# Mutating a nanobody against a Streptomyces phosphopantetheine-binding protein

The starting design was a 124-residue nanobody (VHH), modelled against a helical patch of a Streptomyces phosphopantetheine-binding protein, possibly one domain of a larger chain.

Target sequence: MINASPVNHEPEQGVVMSQASAESSALERLLEVISDTLEMEVKDGSVSFLGLGGDSLAAIIVAETLREEGLIVEIGDIFSDMPLERVATALQAP

Starting nanobody: QVQLVESGGGLVQAGGSLKVSCAASGRDTEKLYMAWFRQAPGKEREFVSGISRNGFAIYADSVKGRFTISRDNTKNTVSLQMDSLKPEDTAVYYCAAVVGRLSRLLRAEKVDYWGQGTQVTVSS

A model of the two together, with the target as the first chain:
Amino acid sequence: MINASPVNHEPEQGVVMSQASAESSALERLLEVISDTLEMEVKDGSVSFLGLGGDSLAAIIVAETLREEGLIVEIGDIFSDMPLERVATALQAP
Amino acid sequence: QVQLVESGGGLVQAGGSLKVSCAASGRDTEKLYMAWFRQAPGKEREFVSGISRNGFAIYADSVKGRFTISRDNTKNTVSLQMDSLKPEDTAVYYCAAVVGRLSRLLRAEKVDYWGQGTQVTVSS
């Protein structure tokens, strides 16, 4: 009745999705933080922070939010015309 | 489950200084992002300054260099030291707190907890 078998739990798929999407997860995290900070929906990493109209205060907030979530990035990489997908490749674990 | 109580407001001459404080009580107050907003007569509440759980401070351009936010986690207080005060700083100052993320401090509608407000009046 409640004999849930280990076969019904798919930890391997969950782990594989996390590992396979590690770089995609970094971009998704960056876009989410930027979207939240600028109050807009940003789904496309080909745009830049400056292209979205972001200012220096917003860039500072994005950088600090990412740092608190375990990702280091230079404010100057965010506050630039660099495509966000490239900014995401520069995120570093501390 | 969080309560915020402001203190320290008052009347001060232009060019003077004033310190407002906010005491936080309740569960998990050390995890809060804290901010000061202000509301002048006839205007909307606006962000003044914020501070992360770890003490990282941010400021609106209009107060940068004149105001200093700090927090004391042993007393669960956040303070705003206001120097070089101007008549346009006259407002009700509100303590604000958010859960989750620093970016939510920028917008009044994202604030999870508000204090009652304390009046700061800067006379010419």
């Amino acid at each position: 009745m409640i004999n849930a078998s280990p076969v019904n739990h798919e930890p391997e798929q969950g782990v594989v999705m996390s590992q396979a999407s590690a770089e995609s997860s970094a971009l998704e995290r960056l876009l989410e933080v930027i979207s939240d900070t600028l109050e807009m929906e940003v789904k496309d990493g080909s745009v830049s922070f400056l292209g979205l109209g972001g200012d220096s205060l917003a860039a500072i907030i994005v950088a600090e939010t990412l740092r608190e979530e375990g990702l280091i990035v230079e404010i100057g990489d965010i506050f630039s015309d660099m495509p966000l997908e490239r900014v995401a490749t520069a995120l570093q674990a501390p | 489950q969080v309560q915020l109580v402001e203190s320290g407001g008052g009347l001060v001459q232009a060019g003077g200084s004033l310190k407002v404080s906010c005491a936080a009580s309740g569960r998990d107050t050390e995890k809060l992002y804290m901010a000061w907003f202000r509301q002048a007569p006839g205007k909307e509440r606006e962000f003044v300054s914020g501070i992360s759980r770890n003490g990282f401070a941010i400021y609106a351009d209009s107060v940068k260099g004149r105001f200093t936010i700090s927090r004391d986690n042993t007393k669960n207080t956040v303070s705003l030291q206001m120097d070089s005060l101007k008549p346009e700083d006259t407002a009700v100052y509100y303590c604000a707190a958010v859960v989750g993320r620093l970016s939510r401090l920028l917008r009044a509608e994202k604030v999870d907890y508000w204090g009652q407000g304390t009046q700061v009046t800067v006379s010419s």

Numbering runs sequentially along each chain rather than following an antibody scheme. All structures and changes in binding described here were computed, not measured.

The nanobody's F56 and I58 (CDR2) and L102 and L106 (CDR3) covered a largely hydrophobic strip formed by target L57, I60 and I61, with E64 alongside. Polar contacts surrounded it. In CDR1, Y33 hydrogen-bonded to target E68. In CDR3, R101 formed salt bridges with target E32 and E69, S103 hydrogen-bonded to D36, and R107 and K110 paired with E39 in a target loop.

Each mutant was built on the working design, the best so far, and compared with it.

## R101K, L102Y and L106S

This triple mutant was far inferior by the score and had no reliable pose. Originally, R101 bridged target E32 and E69, L102 rested on I61 and E64, and L106 covered L57 and I61. Disturbed packing or weaker ion pairing could be responsible, but the three effects were inseparable.

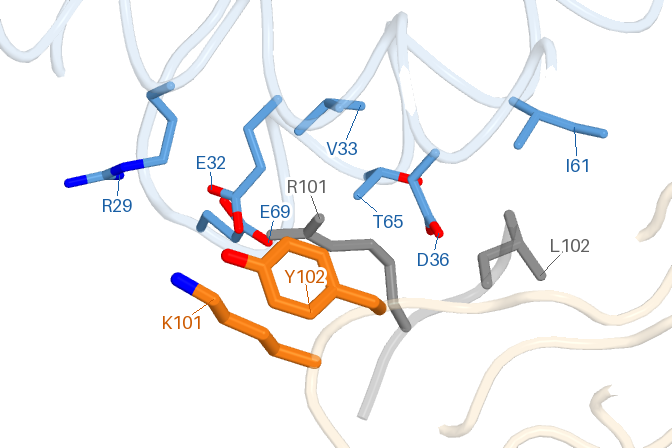
L102Y and R101K, laid onto the earlier pose near target E32, I61 and E69, with old side chains gray, new ones orange and target residues blue. In every panel, a dashed line is a polar contact in that particular model; only those that persist from model to model count as bonds in the text.

## R53K, R101W and R107K

Together, these mutations were predicted to diminish binding sharply, and the model could not place the nanobody confidently. R53 had only grazed target E68, whereas R101 and R107 had made salt bridges. Tryptophan cannot supply R101's charge, which makes it a plausible but unproven culprit.

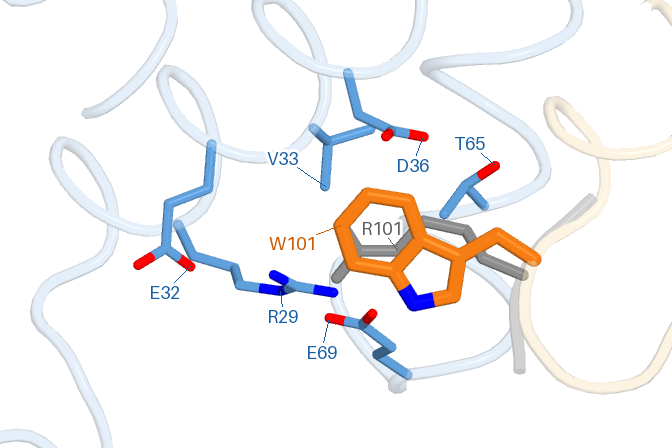
R101W beside target E32, D36 and E69.

## Y59T

The modelled interface deteriorated with Y59T. Both side chains merely brushed target L57, so the effect appeared indirect. Although S103 gained packing on target T65, it lost its hydrogen bond to D36, and K110 lost its salt bridge to E39.

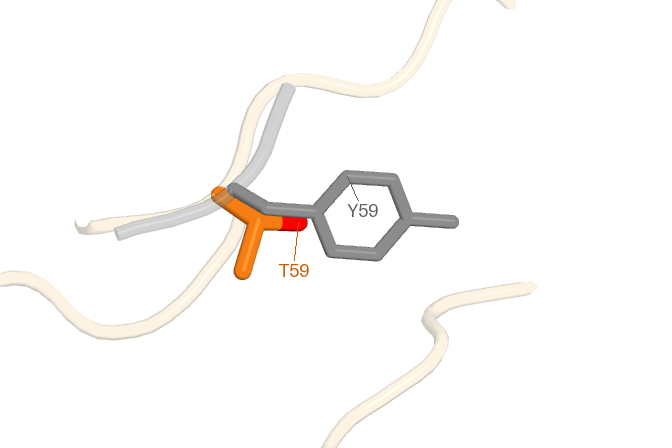
Y59T, with no target residue close enough to be drawn.

## Y33K

Y33K left the score about level and was not kept. Tyrosine had packed on target E68 and hydrogen-bonded to it, while lysine formed a salt bridge. The charge pair may simply have compensated for the missing ring.

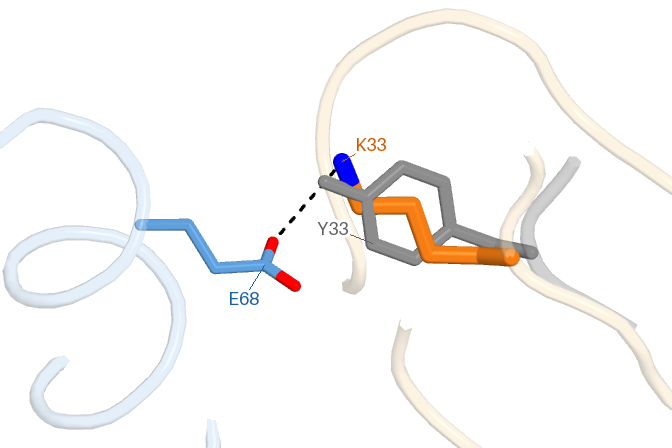
Y33K next to target E68.

## L102R

Predicted binding fell steeply with L102R, and no dependable pose emerged. Leucine had packed against target I61 and E64. Despite the nearby acids, this site probably needs a compact nonpolar group, since burying a charge against isoleucine is costly.

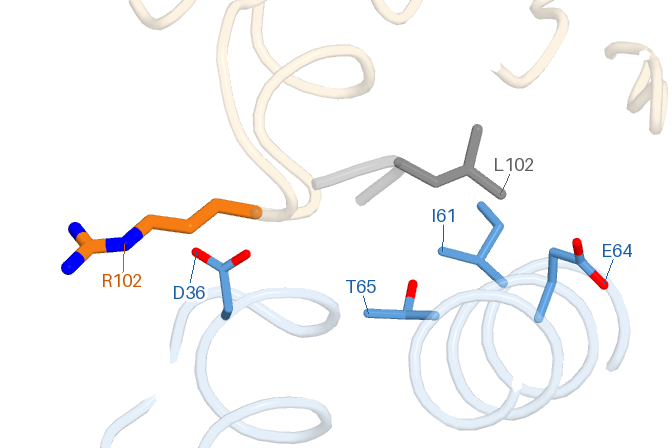
L102R laid onto the earlier pose, among target D36, I61, E64 and T65.

## Y33L, Y59D and S103L

This combination proved far inferior by the score, with an uncertain placement. Leucine side chains could reproduce neither Y33's hydrogen bond to target E68 nor S103's to D36. Y59D also added negative charge to a binder facing an acidic surface. Any of these might have contributed.

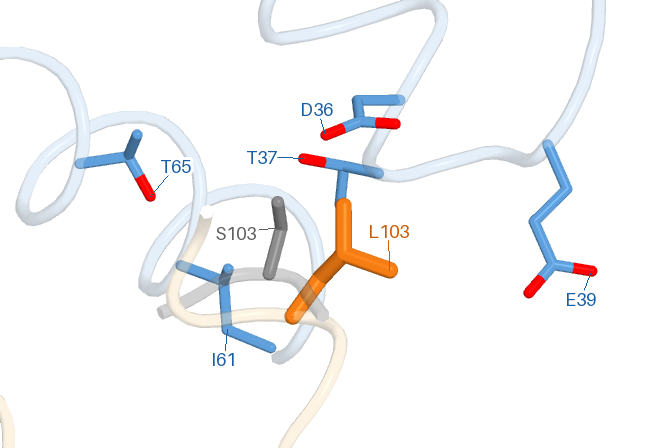
S103L near target D36, T37 and I61.

## R101E

R101E was predicted to diminish binding and gave no trustworthy pose. Arginine had paired with target E32 and E69 while lying against T65. A glutamate between those acids would presumably be repelled, so the starting design remained the working design.

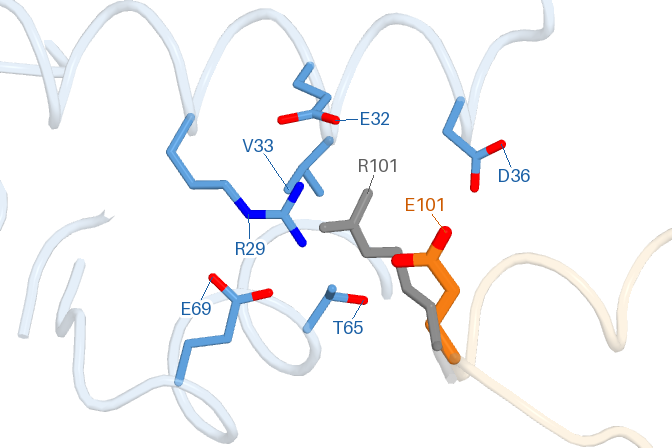
R101E near target E32, D36 and E69.

## S52T, R53P and N54R

The modelled interface improved greatly with these CDR2 mutations, and the mutant became the working design. N54 had hardly reached target E68, but R54 formed a salt bridge with E64 and packed on R67, despite their like charges. T52 stayed as marginal as serine had been, and P53 made no lasting contact, though proline may have stiffened the loop.

Meanwhile, R101 lost its contacts with target E32, T65 and E69. The contacts therefore explained the gain only partly, and no single mutation could be credited.

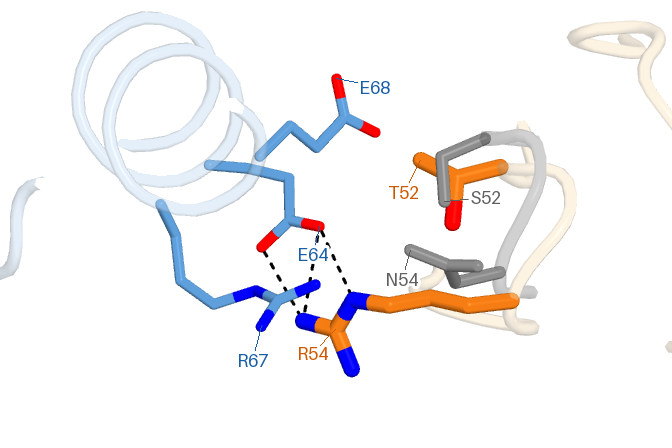
N54R and S52T beside target E64, R67 and E68.

## Y33K revisited

On this working design, Y33K was predicted to boost binding and was carried forward. Lysine again replaced tyrosine's hydrogen bond and packing with a salt bridge to target E68. This time, R101 also regained its contacts with E32, T65 and E69.

That recovery may explain the difference from the earlier attempt, when R101 was already engaged. A mutation's value can depend on the sequence around it.

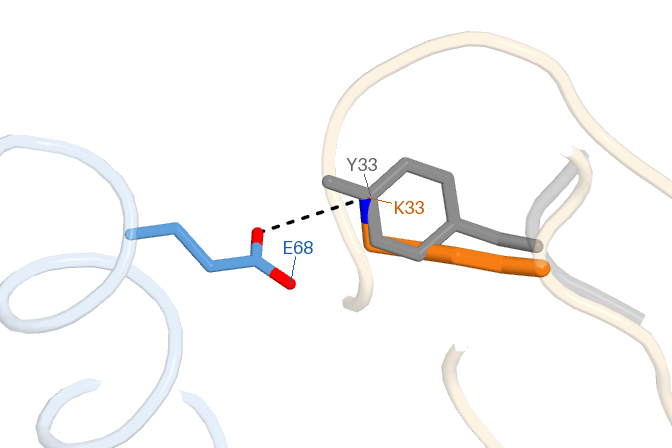
Y33K facing target E68.

## L106V

L106V was superior by the score and joined the working design. By this stage L106 packed only on target I61, and valine preserved that contact. The shorter, branched side chain may have fitted with less strain, although the contacts themselves showed no reason for the gain.

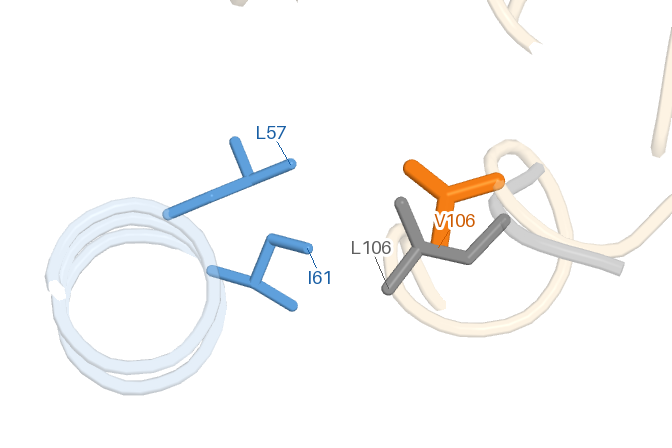
L106V near target L57 and I61.

## R54S

Predicted binding hardly moved with R54S, so arginine stayed. Serine gave up the salt bridge to target E64 and the packing on R67, but it also removed the like-charge encounter with R67. These effects may have cancelled.

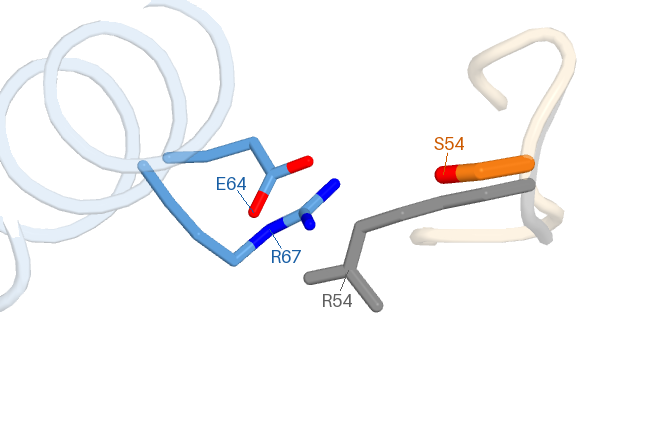
R54S beside target E64 and R67.

## T52L, F56L and R107G

With these mutations the modelled interface deteriorated severely, leaving no convincing pose. T52 had only skimmed target E64 and E68, but F56 had covered I60 and E64, and R107 had held both the E39 side chain and the T37 backbone. Losing the ring, losing the arginine or crowding position 52 could each have mattered.

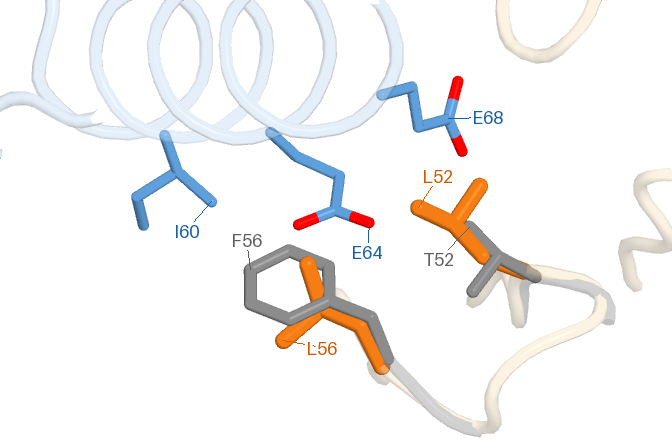
F56L and T52L laid onto the earlier pose, near target I60, E64 and E68.

## R54T

R54T scored much like the working design and was set aside. Threonine, like serine, made only glancing contact with target E64 and R67. Both results suggested that R54's salt bridge was dispensable here and that the earlier CDR2 gain need not have come from it.

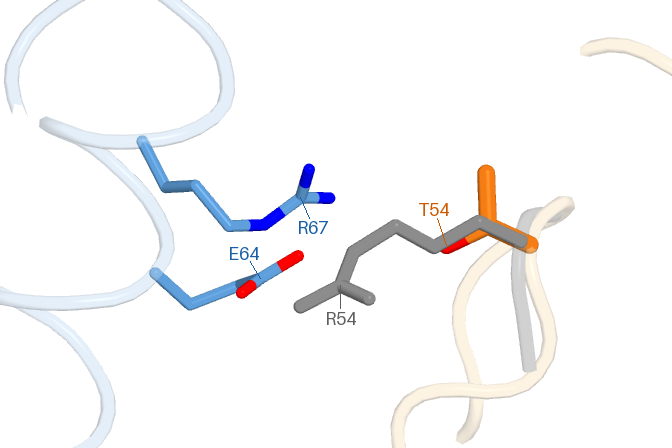
R54T beside target E64 and R67.

## I58E

A large drop in predicted binding followed I58E, and the pose became unreliable. Isoleucine had packed on target L57 and I61. Those hydrocarbon side chains offer a carboxylate nothing in return for shedding water, which probably explains the loss.

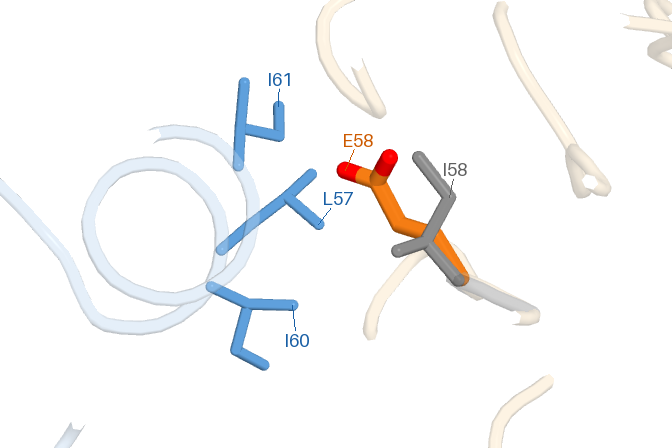
I58E laid onto the earlier pose, against target L57, I60 and I61.

## K33L, Y59L and V106Y

By the score this mutant was far inferior, and its binding mode was unresolved. Leucine could not maintain K33's salt bridge to target E68, and tyrosine may have been too bulky where V106 met I61. Y59 had little direct contact, but its earlier replacement had also been unfavorable, so blame could not be assigned.

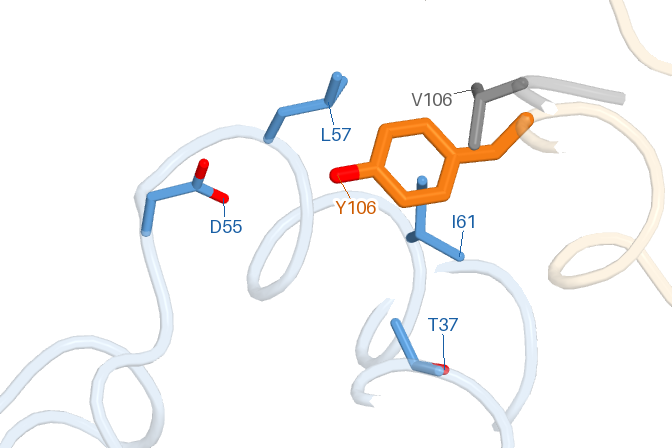
V106Y near target T37, L57 and I61.

## K33Q, V106I and R107S

These mutations were predicted to diminish binding greatly, and the working design stood. The salt bridges from K33 to target E68 and from R107 to E39 became hydrogen bonds, and the bond to the T37 backbone disappeared. I106 reached target T37 as well as I61, and R101 and S103 gained contacts, while I58 lost L57. The added contacts may have been poor compensation for removing positive charge.

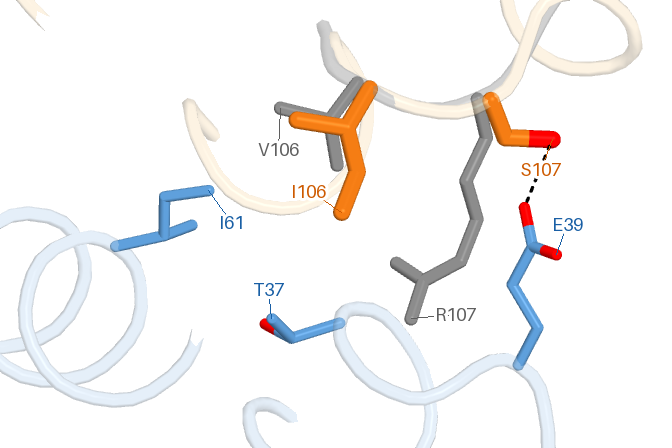
R107S and V106I near target T37, E39 and I61, with the old binder laid onto the new pose.

## The final design

The best design carried Y33K, S52T, R53P, N54R and L106V. It was far superior to the start by the score, and its predicted interface was confident.

Final nanobody: QVQLVESGGGLVQAGGSLKVSCAASGRDTEKLKMAWFRQAPGKEREFVSGITPRGFAIYADSVKGRFTISRDNTKNTVSLQMDSLKPEDTAVYYCAAVVGRLSRLVRAEKVDYWGQGTQVTVSS

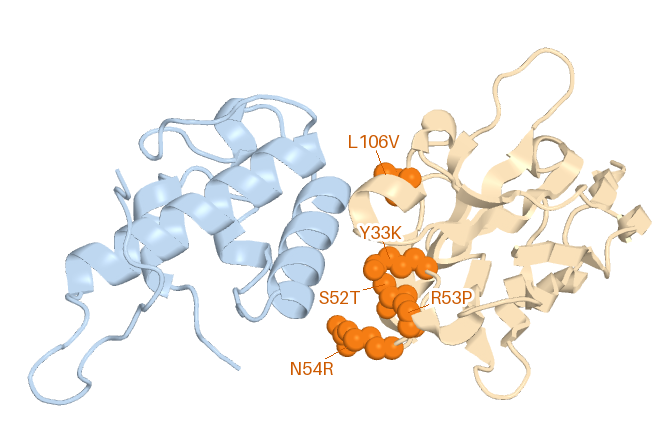
The whole final complex, with the target pale blue, the nanobody pale orange and side chains that differ from the start as orange spheres.

## What this target wants from a binder

The predictions favored a nonpolar core against target L57, I60 and I61, supplied by the nanobody's F56, I58, L102 and V106. Valine was preferred to leucine at 106, and introducing charge at 58 or 102 was strongly disfavored.

Around that core, they favored positive side chains facing the target's acids: K33 at E68, R101 at E32, D36 and E69, and R107 at E39. S103 added a hydrogen bond to D36, although positions 103 and 107 were never mutated alone. In CDR2, T52, P53 and R54 helped as a set, with lysine at 33 paying off only afterwards, and position 54 accepted serine or threonine about equally well.

On this computed evidence, a binder should avoid charges in the core, an acid at 101 and stripping positive charge from the rim. Y59 also appeared worth keeping, despite its scant contact with the target.